Client: What is the target?

Consultant: A bacterial protein containing a pyruvate carboxyltransferase domain. The binder, a 71-residue miniprotein, pairs its first strand with a target strand and lays its first helix against neighboring target helices.

Client: These are the sequences.

Target: MSTLAPDDVDRFLLKLAGSGVHNVAIVDSFGALYPYHVRYLVHKYMNYLGEGIKVGVHFHNNQQQAFANSVVAIDEGVDFVDATVTGIGRGAGNCPLELLLFYLDNPHYDVAPVLDLVETFAGLKEELRWGYHLPYAITGYYNLHPRAAIERMARDERYQVRGMYEALAGRMPATQVPMALKTVS

Starting binder: LTISVILAIPVRAVPLDEFLRLARDVEDALRRFASLRDDGDGGVRVSDVYVNDDGEWFPEDEIFVDIDDRR

The two are predicted to dock like this:
């Protein structure tokens, strides 16, 4: 989503509105979106797709924004949010389920059984070296597929990042992506 | 609001029987999470566990259409 120009997003949404789908998710594959991107996209999706199509979100954690962006989407009225226990997922991972459950704080549900899973999934994350690490934040900041970050993690170079940052310098950072439309001000 | 719980572990990241056990453990925990409730339409439902065998989105799929049976 983060690589599309505003007109391209409009064009895709018009096609989706006419397609007969029931559910559409805003996906941040690179973990490059910030809260103001999310607010803009949620409103745009909901306006184009109307009440007949459910709108949700699927955010990645490359810059540690998966939870915060999901909270913004919930506040803007999305129909669903994708989450995983501990945020487990390849690379920097996904929105942590337990954080969403804490945020929603629904007294009719008991979070304790979900928390019992944390030990299992946290151990697996450590074995796979998944979860947030700075190489993912660098590729996310530069609005890039995390391939370079994955390669550094595979070589156990998760802290030798200055060279990675400098090699990517000159690319348009996610803070300046046109589709963000925060330039309204 | 629905929270869609995903087991985002690629098929090859763990042995198949371990993958299936993890999925069952998540489903059991979600059932207990919700079991004293009920069904209220209390604004949050944690009722779906999606098993994602790829675990990673490729660039050409940036616009995600969540149609479970499309694959």
């Amino acid at each position: 989503m983060s690589t599309l120009a505003p007109d391209d997003v409009d064009r895709f949404l018009l096609k989706l509105a006419g397609s007969g789908v029931h559910n559409v998710a805003i996906v941040d594959s690179f973990g490059a979106l910030y809260p103001y991107h999310v607010r803009y996209l949620v409103h745009k999706y909901m306006n184009y797709l109307g009440e007949g199509i459910k709108v949700g979100v699927h955010f990645h954690n490359n810059q540690q924004q998966a939870f915060a962006n999901s909270v913004v989407a919930i506040d803007e009225g999305v129909d669903f949010v994708d989450a995983t226990v501990t945020g487990i997922g390849r690379g920097a991972g996904n929105c942590p389920l337990e954080l969403l459950l804490f945020y929603l704080d629904n007294p009719h549900y008991d979070v304790a059984p979900v928390l019992d899973l944390v030990e299992t999934f946290a151990g697996l994350k450590e074995e796979l070296r998944w979860g947030y690490h700075l190489p993912y934040a660098i590729t996310g900041y530069y609005n890039l597929h995390p391939r370079a970050a994955i390669e550094r993690m595979a070589r156990d170079e998760r802290y030798q990042v200055r060279g990675m940052y400098e090699a990517l310098a000159g690319r348009m950072p996610a803070t300046q992506v046109p589709m963000a439309l925060k330039t309204v001000s | 609001l629905t929270i869609s719980v995903i087991l985002a572990i690629p098929v090859r990241a763990v042995p198949l029987d371990e993958f299936l056990r993890l999925a069952r453990d998540v489903e059991d925990a979600l059932r207990r999470f919700a079991s004293l409730r009920d069904d209220g339409d209390g604004g949050v439902r944690v009722s779906d566990v999606y098993v994602n065998d790829d675990g990673e989105w490729f660039p050409e799929d940036e616009i995600f259409v969540d149609i479970d049976d499309r694959r």

Consultant: All structures and binding outcomes here are computed, not measured. Substitutions are in the binder, and the residues they touch are the target's. Each mutant is compared with the baseline, the best design so far.

Client: Isoleucine 67 to tryptophan alters a loop residue with no steady target contact. Is the target held more firmly?

Consultant: No, about as firmly, the prediction says. Tryptophan finds no lasting partner either, so its bulk seems to add nothing.

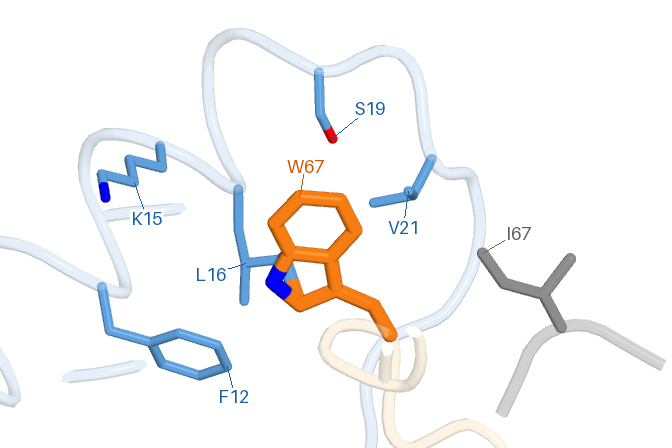
Isoleucine 67 to tryptophan near target Phe12, Lys15 and Leu16, with the old side chain gray, the new orange and target residues blue. Dashes in these pictures mark polar contacts in a single prediction; the text goes by what most predictions agree on, which may be fewer bonds.

Client: Verdict on aspartate 25 to tyrosine? This helix position grazes Leu117.

Consultant: Predicted detrimental, with no reliable binding pose. A large ring may crowd the interface rim.

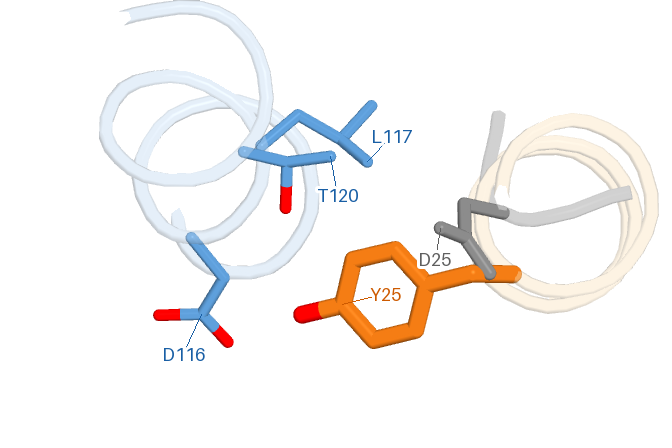
Aspartate 25 to tyrosine, with target Asp116, Leu117 and Thr120.

Client: Arginine 37, in a loop, rests on Tyr109. Is arginine 37 to leucine stronger, weaker or unchanged?

Consultant: Weaker in the model, and its placement is uncertain. Leucine may lack the reach that lets arginine lie against the ring.

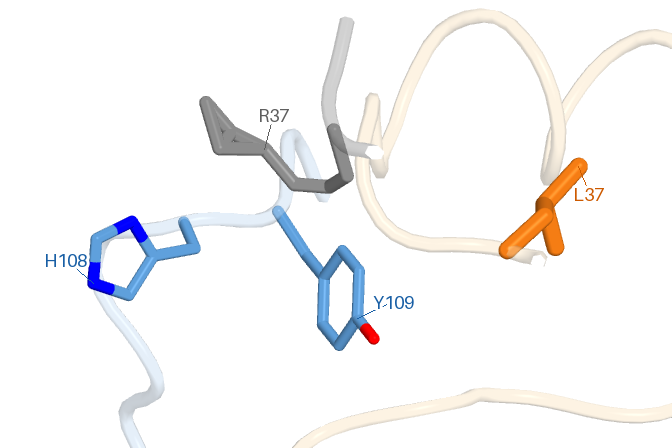
Arginine 37 to leucine, with target His108 and Tyr109.

Client: Any penalty from leucine 7 to tryptophan, where the first strand meets Phe121?

Consultant: Yes, a predicted penalty, and no convincing complex. Tryptophan probably overfills the space.

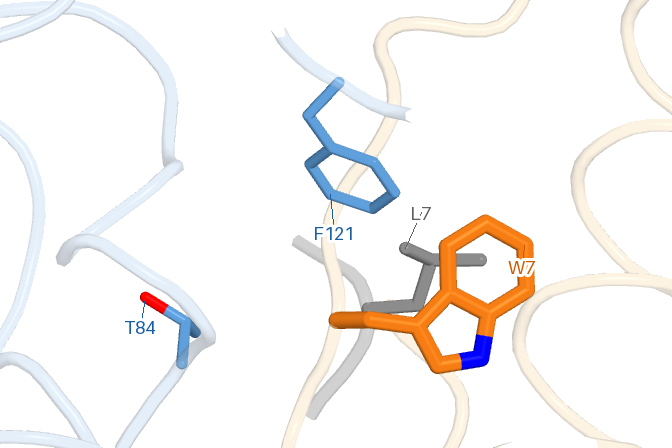
Leucine 7 to tryptophan, with target Thr84 and Phe121.

Client: Valine 26 packs against Leu117 and Phe121. Does valine 26 to methionine make a stronger or weaker binder?

Consultant: A weaker one is expected, with no settled pose. Methionine is also hydrophobic, but perhaps too long here.

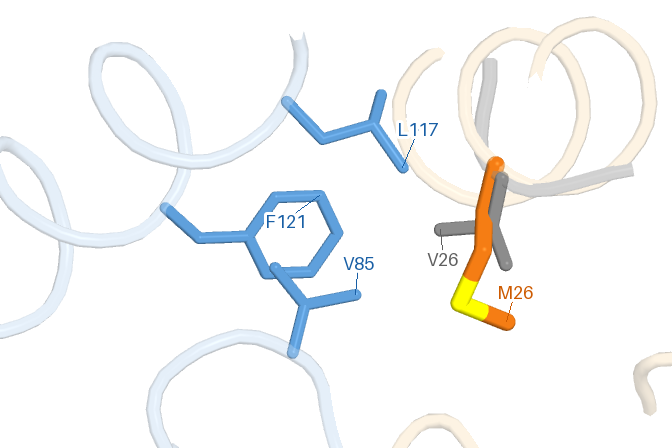
Valine 26 to methionine, with target Val85, Leu117 and Phe121.

Client: Take leucine 22 to glutamate, phenylalanine 33 to glutamate, glutamate 56 to leucine and phenylalanine 58 to leucine. Binder Leu22 touches Phe121, Phe33 nestles among Leu101, Tyr109, Asp110, Val111 and Val114, and the others lack steady contacts. A firmer hold?

Consultant: No, a looser one is predicted, without a dependable pose. Burying charges against hydrophobic surface is a likely cost, though no substitution is isolated.

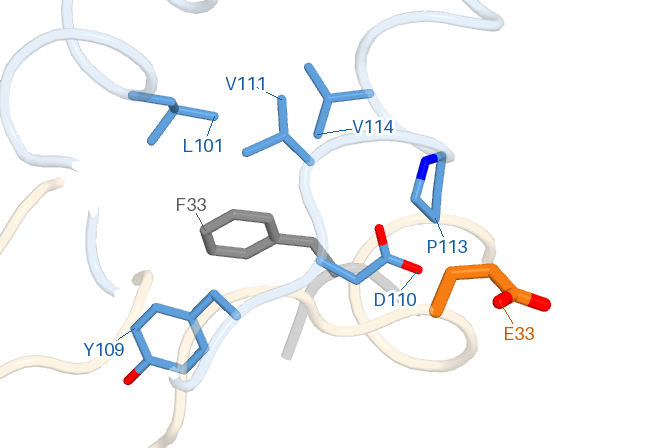
Phenylalanine 33 to glutamate, with target Leu101, Tyr109 and Val114.

Client: Verdict on isoleucine 3 to arginine, aspartate 25 to serine, leucine 30 to phenylalanine and glycine 40 to serine? Binder Ile3 contacts Leu100 and Leu104, Asp25 brushes Leu117, Leu30 skims Leu97 and Val114, and Gly40 has no steady partner.

Consultant: Computed to be detrimental, with uncertain docking. Arginine among leucines is one suspect, but any of the four could contribute.

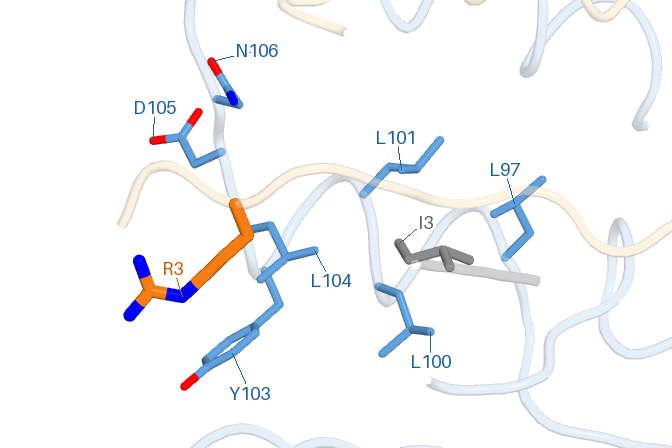
Isoleucine 3 to arginine, with target Leu100 and Leu104.

Client: Alanine 34 touches Tyr109. Is alanine 34 to proline stronger, weaker or unchanged?

Consultant: Predicted weaker, with no clear pose. Proline lacks a backbone amide hydrogen and may distort the helix end.

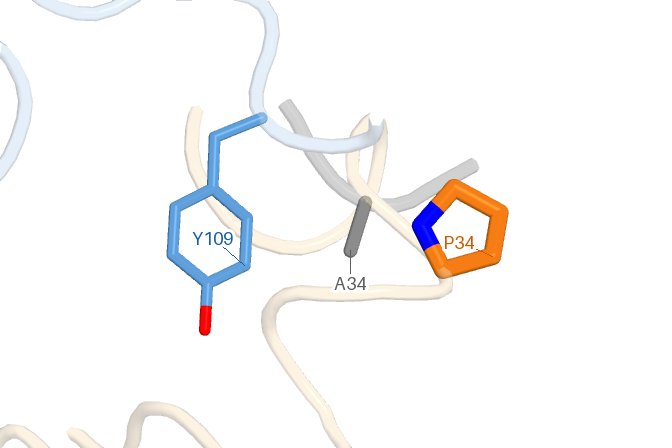
Alanine 34 to proline, with target Tyr109.

Client: Any penalty from phenylalanine 33 to tyrosine? Besides filling that pocket around Leu101 and Val114, the residue makes a backbone hydrogen bond to Asp110.

Consultant: None; it's a predicted bonus, and the new baseline. Tyrosine keeps those contacts while the pose shifts: binder Val26 gains Val85 and binder Leu1 loses Leu104. The ring evidently still fits, but the contacts don't explain the hydroxyl's benefit.

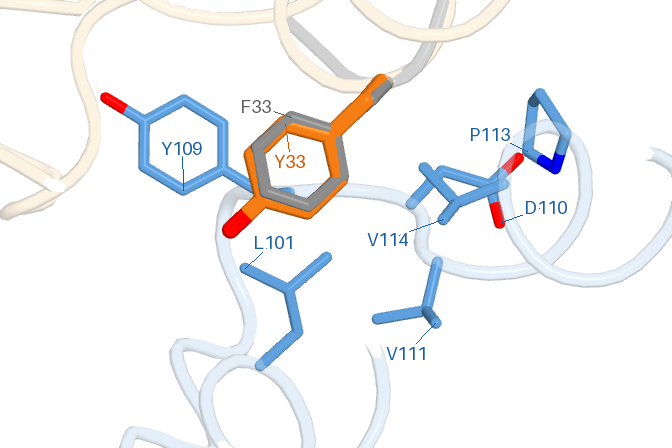
Phenylalanine 33 to tyrosine, with target Leu101, Tyr109, Asp110 and Val114.

Client: Aspartate 25 now lightly touches Leu117 and Thr120. Stronger or weaker with aspartate 25 to proline?

Consultant: Weaker, by prediction, and no trustworthy pose emerges. Proline probably kinks the helix facing the target.

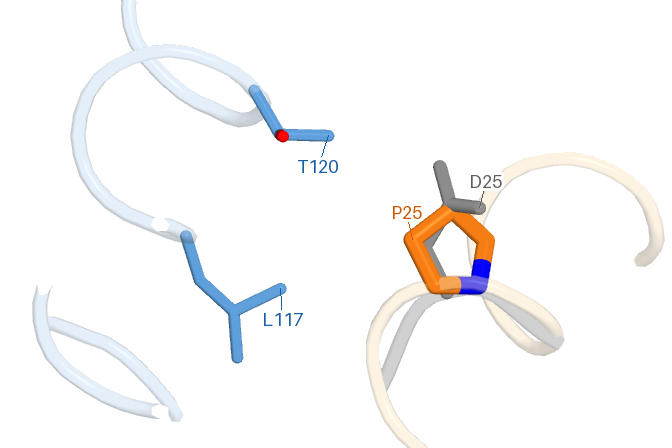
Aspartate 25 to proline, with target Leu117 and Thr120.

Client: Does alanine 34 to phenylalanine, beside Tyr109, tighten the hold?

Consultant: No, the modelled hold loosens. Phenylalanine still touches Tyr109, but the binder shifts and its Arg37 loses His108 and Tyr109. The ring may displace that neighbor.

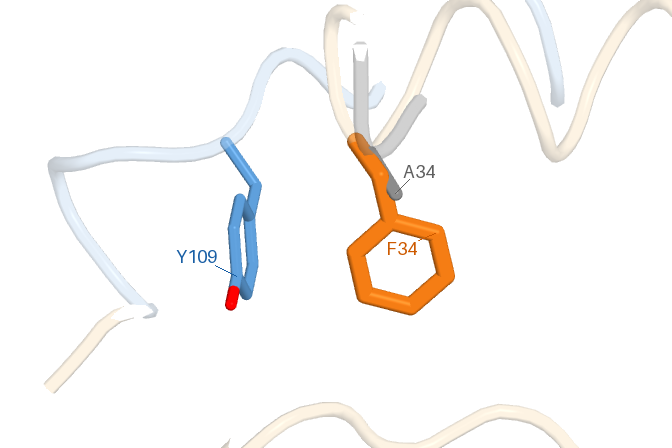
Alanine 34 to phenylalanine, with target Tyr109.

Client: Verdict on serine 4 to threonine? Serine pairs its backbone with Val81 and Ala83 and hydrogen-bonds to Asp82.

Consultant: Predicted neutral, so serine stays. Threonine keeps the pairing and touches Asp82 without the hydrogen bond, while binder Leu1 regains Leu104. That bond seems dispensable.

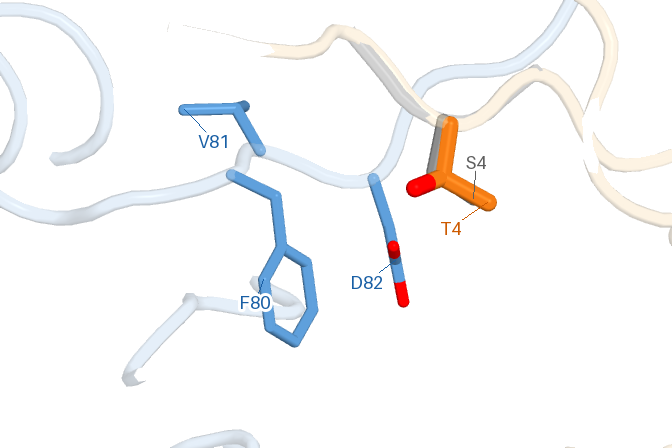
Serine 4 to threonine, with target Phe80, Val81 and Asp82.

Client: Consider isoleucine 6 to leucine, leucine 7 to lysine, alanine 34 to glycine and aspartate 68 to glutamine. Respectively, the old residues contact Asp82 and Ala83, Phe121, Tyr109, and Met1. Stronger, weaker or unchanged?

Consultant: Computed weaker, with no credible docking. Lysine may suit Phe121 poorly and glycine may loosen the helix, but their effects can't be separated.

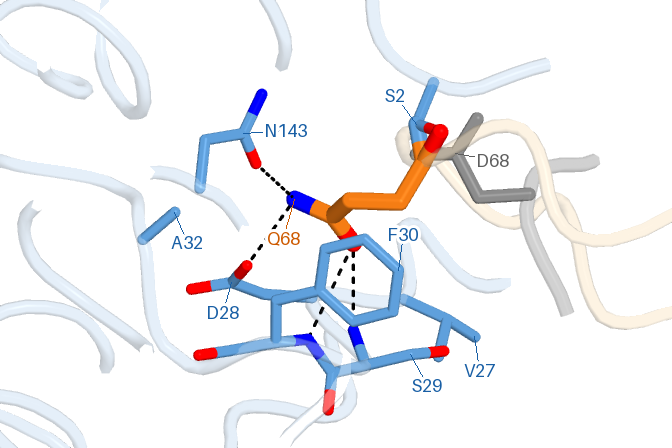
Aspartate 68 to glutamine, with target Ser2, Val27 and Asp28.

Client: Any penalty from alanine 13 to aspartate, in the loop touching Leu128?

Consultant: None; it's a large predicted bonus, and becomes the baseline. Aspartate still touches Leu128. The pose shifts, and binder Leu1, Pro10 and Leu22 gain Leu104, Trp130 and Phe121, respectively. Binder Ile3 leaves Leu104, Ile9 leaves Ile88, and Ser4 loses its Asp82 hydrogen bond. With no new salt bridge, aspartate may work by reshaping the loop.

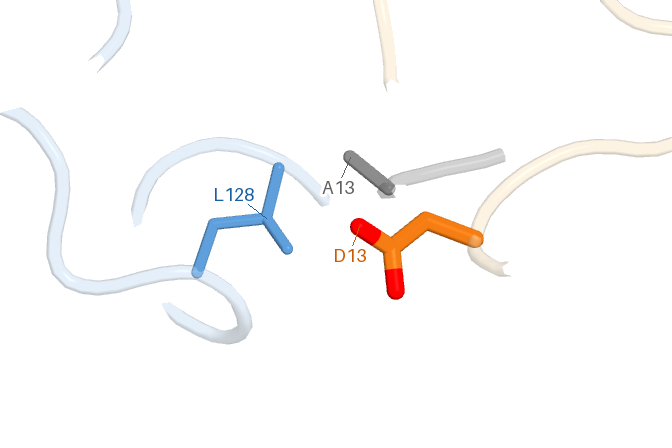
Alanine 13 to aspartate, with target Leu128.

Client: Stronger or weaker with valine 5 to tryptophan, alanine 29 to serine, arginine 32 to glycine and tyrosine 33 to tryptophan? Binder Val5 touches Leu97, Ala29 meets Pro113, Val114 and Leu117, Arg32 rests on Pro113, and Tyr33 fills its pocket.

Consultant: Far weaker in the prediction, with no reliable placement. The tryptophans may overcrowd the interface while serine and glycine weaken the helix; no single culprit is established.

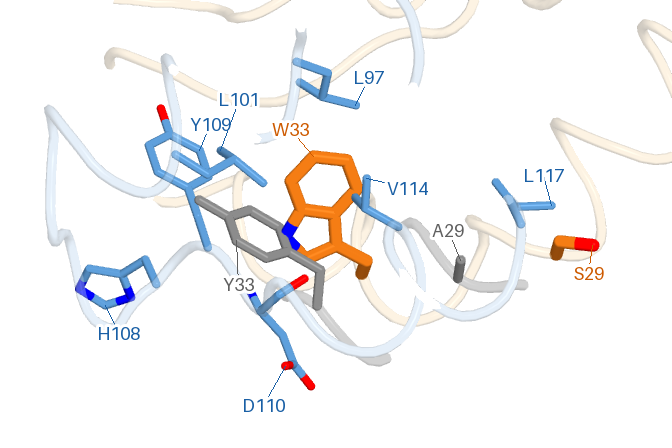
Tyrosine 33 to tryptophan and alanine 29 to serine, with target Leu101, Tyr109, Val114 and Leu117.

Client: Take threonine 2 to isoleucine, isoleucine 6 to leucine, aspartate 17 to alanine and proline 59 to valine. Binder Thr2 pairs with Asp79 and Val81, Ile6 pairs with Ala83 and touches Asp82, and the others lack steady contacts. A firmer hold?

Consultant: Yes, a firmer one is predicted, and all four enter the baseline. Both strand positions keep their contacts, and binder Ile2 adds hydrophobic packing on Phe80. Binder Ala17 and Val59 find no steady partners. Elsewhere, binder Phe64 hydrogen-bonds through the backbone to Tyr109, and Val65 gains Leu104 and Tyr109, while binder Val26, Ala29 and Asp54 lose Leu117, Val114 and Arg90, respectively. This mutant alone can't apportion credit.

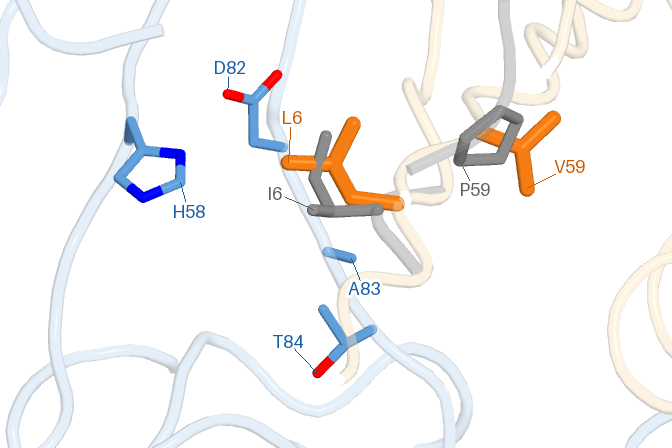
Isoleucine 6 to leucine and proline 59 to valine, with target His58, Asp82, Ala83 and Thr84.

Client: Verdict on valine 59 to proline, reversing that substitution at a position without steady contacts?

Consultant: Strongly detrimental, as computed. Proline has no partner either, yet the pose moves. Binder Ile9, Val14 and Leu22 lose Trp130, Leu124 and Phe121, respectively, although Ile3 regains Leu104 and Ser4 its Asp82 bond. Valine suits strands and proline disrupts them, so valine probably supports the binder's own fold.

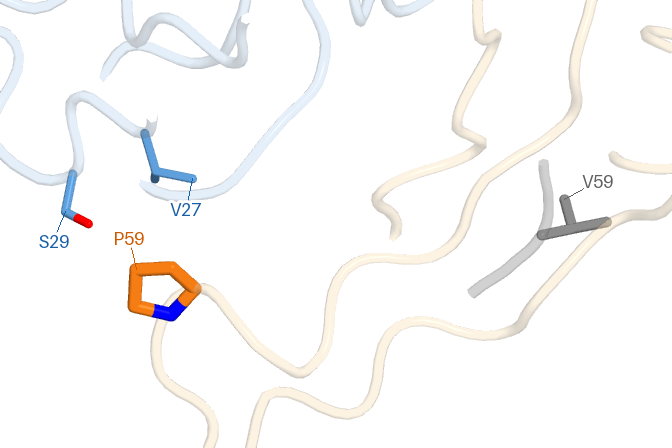
Valine 59 to proline, with target Val27 and Ser29.

Client: Is alanine 34 to valine, against Tyr109, stronger, weaker or unchanged?

Consultant: No real change is predicted, so alanine stays. Valine keeps the contact; binder Leu36 gains Asp110, while binder Phe64 loses its Tyr109 bond. Modest extra bulk appears tolerable.

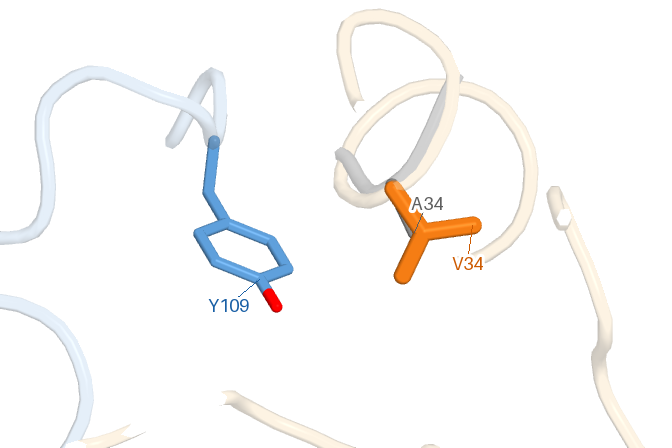
Alanine 34 to valine, with target Tyr109.

Client: Which design is best overall?

Consultant: The one with Ile2, Leu6, Asp13, Ala17, Tyr33 and Val59. It has a confidently modelled interface and is predicted to bind far better than the start.

Final binder: LIISVLLAIPVRDVPLAEFLRLARDVEDALRRYASLRDDGDGGVRVSDVYVNDDGEWFVEDEIFVDIDDRR

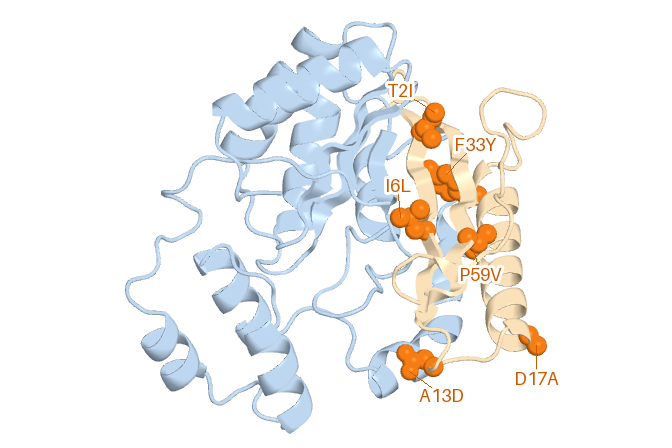
The final complex, target pale blue and binder pale orange, with side chains that differ from the start as orange spheres.

Client: What does this target want from a binder?

Consultant: The predictions favor a strand whose positions 2, 4 and 6 pair with target Asp79, Val81 and Ala83, with serine or threonine at 4. They favor moderately sized hydrophobic side chains at binder positions 5, 7, 22 and 26, covering target Leu97 and Phe121. Around target Tyr109, they prefer tyrosine at binder position 33, alanine or valine at 34, and arginine at 37. In the final model, binder Asp54 and Glu56 also form salt bridges with target Arg90, though their value is untested.

Binder Asp13 and Val59 matter greatly, probably by shaping the binder. The predictions disfavor proline at 25, 34 or 59, large rings at 7, 25 or 34, methionine at 26 and, less certainly, charges facing the target's hydrophobic patches.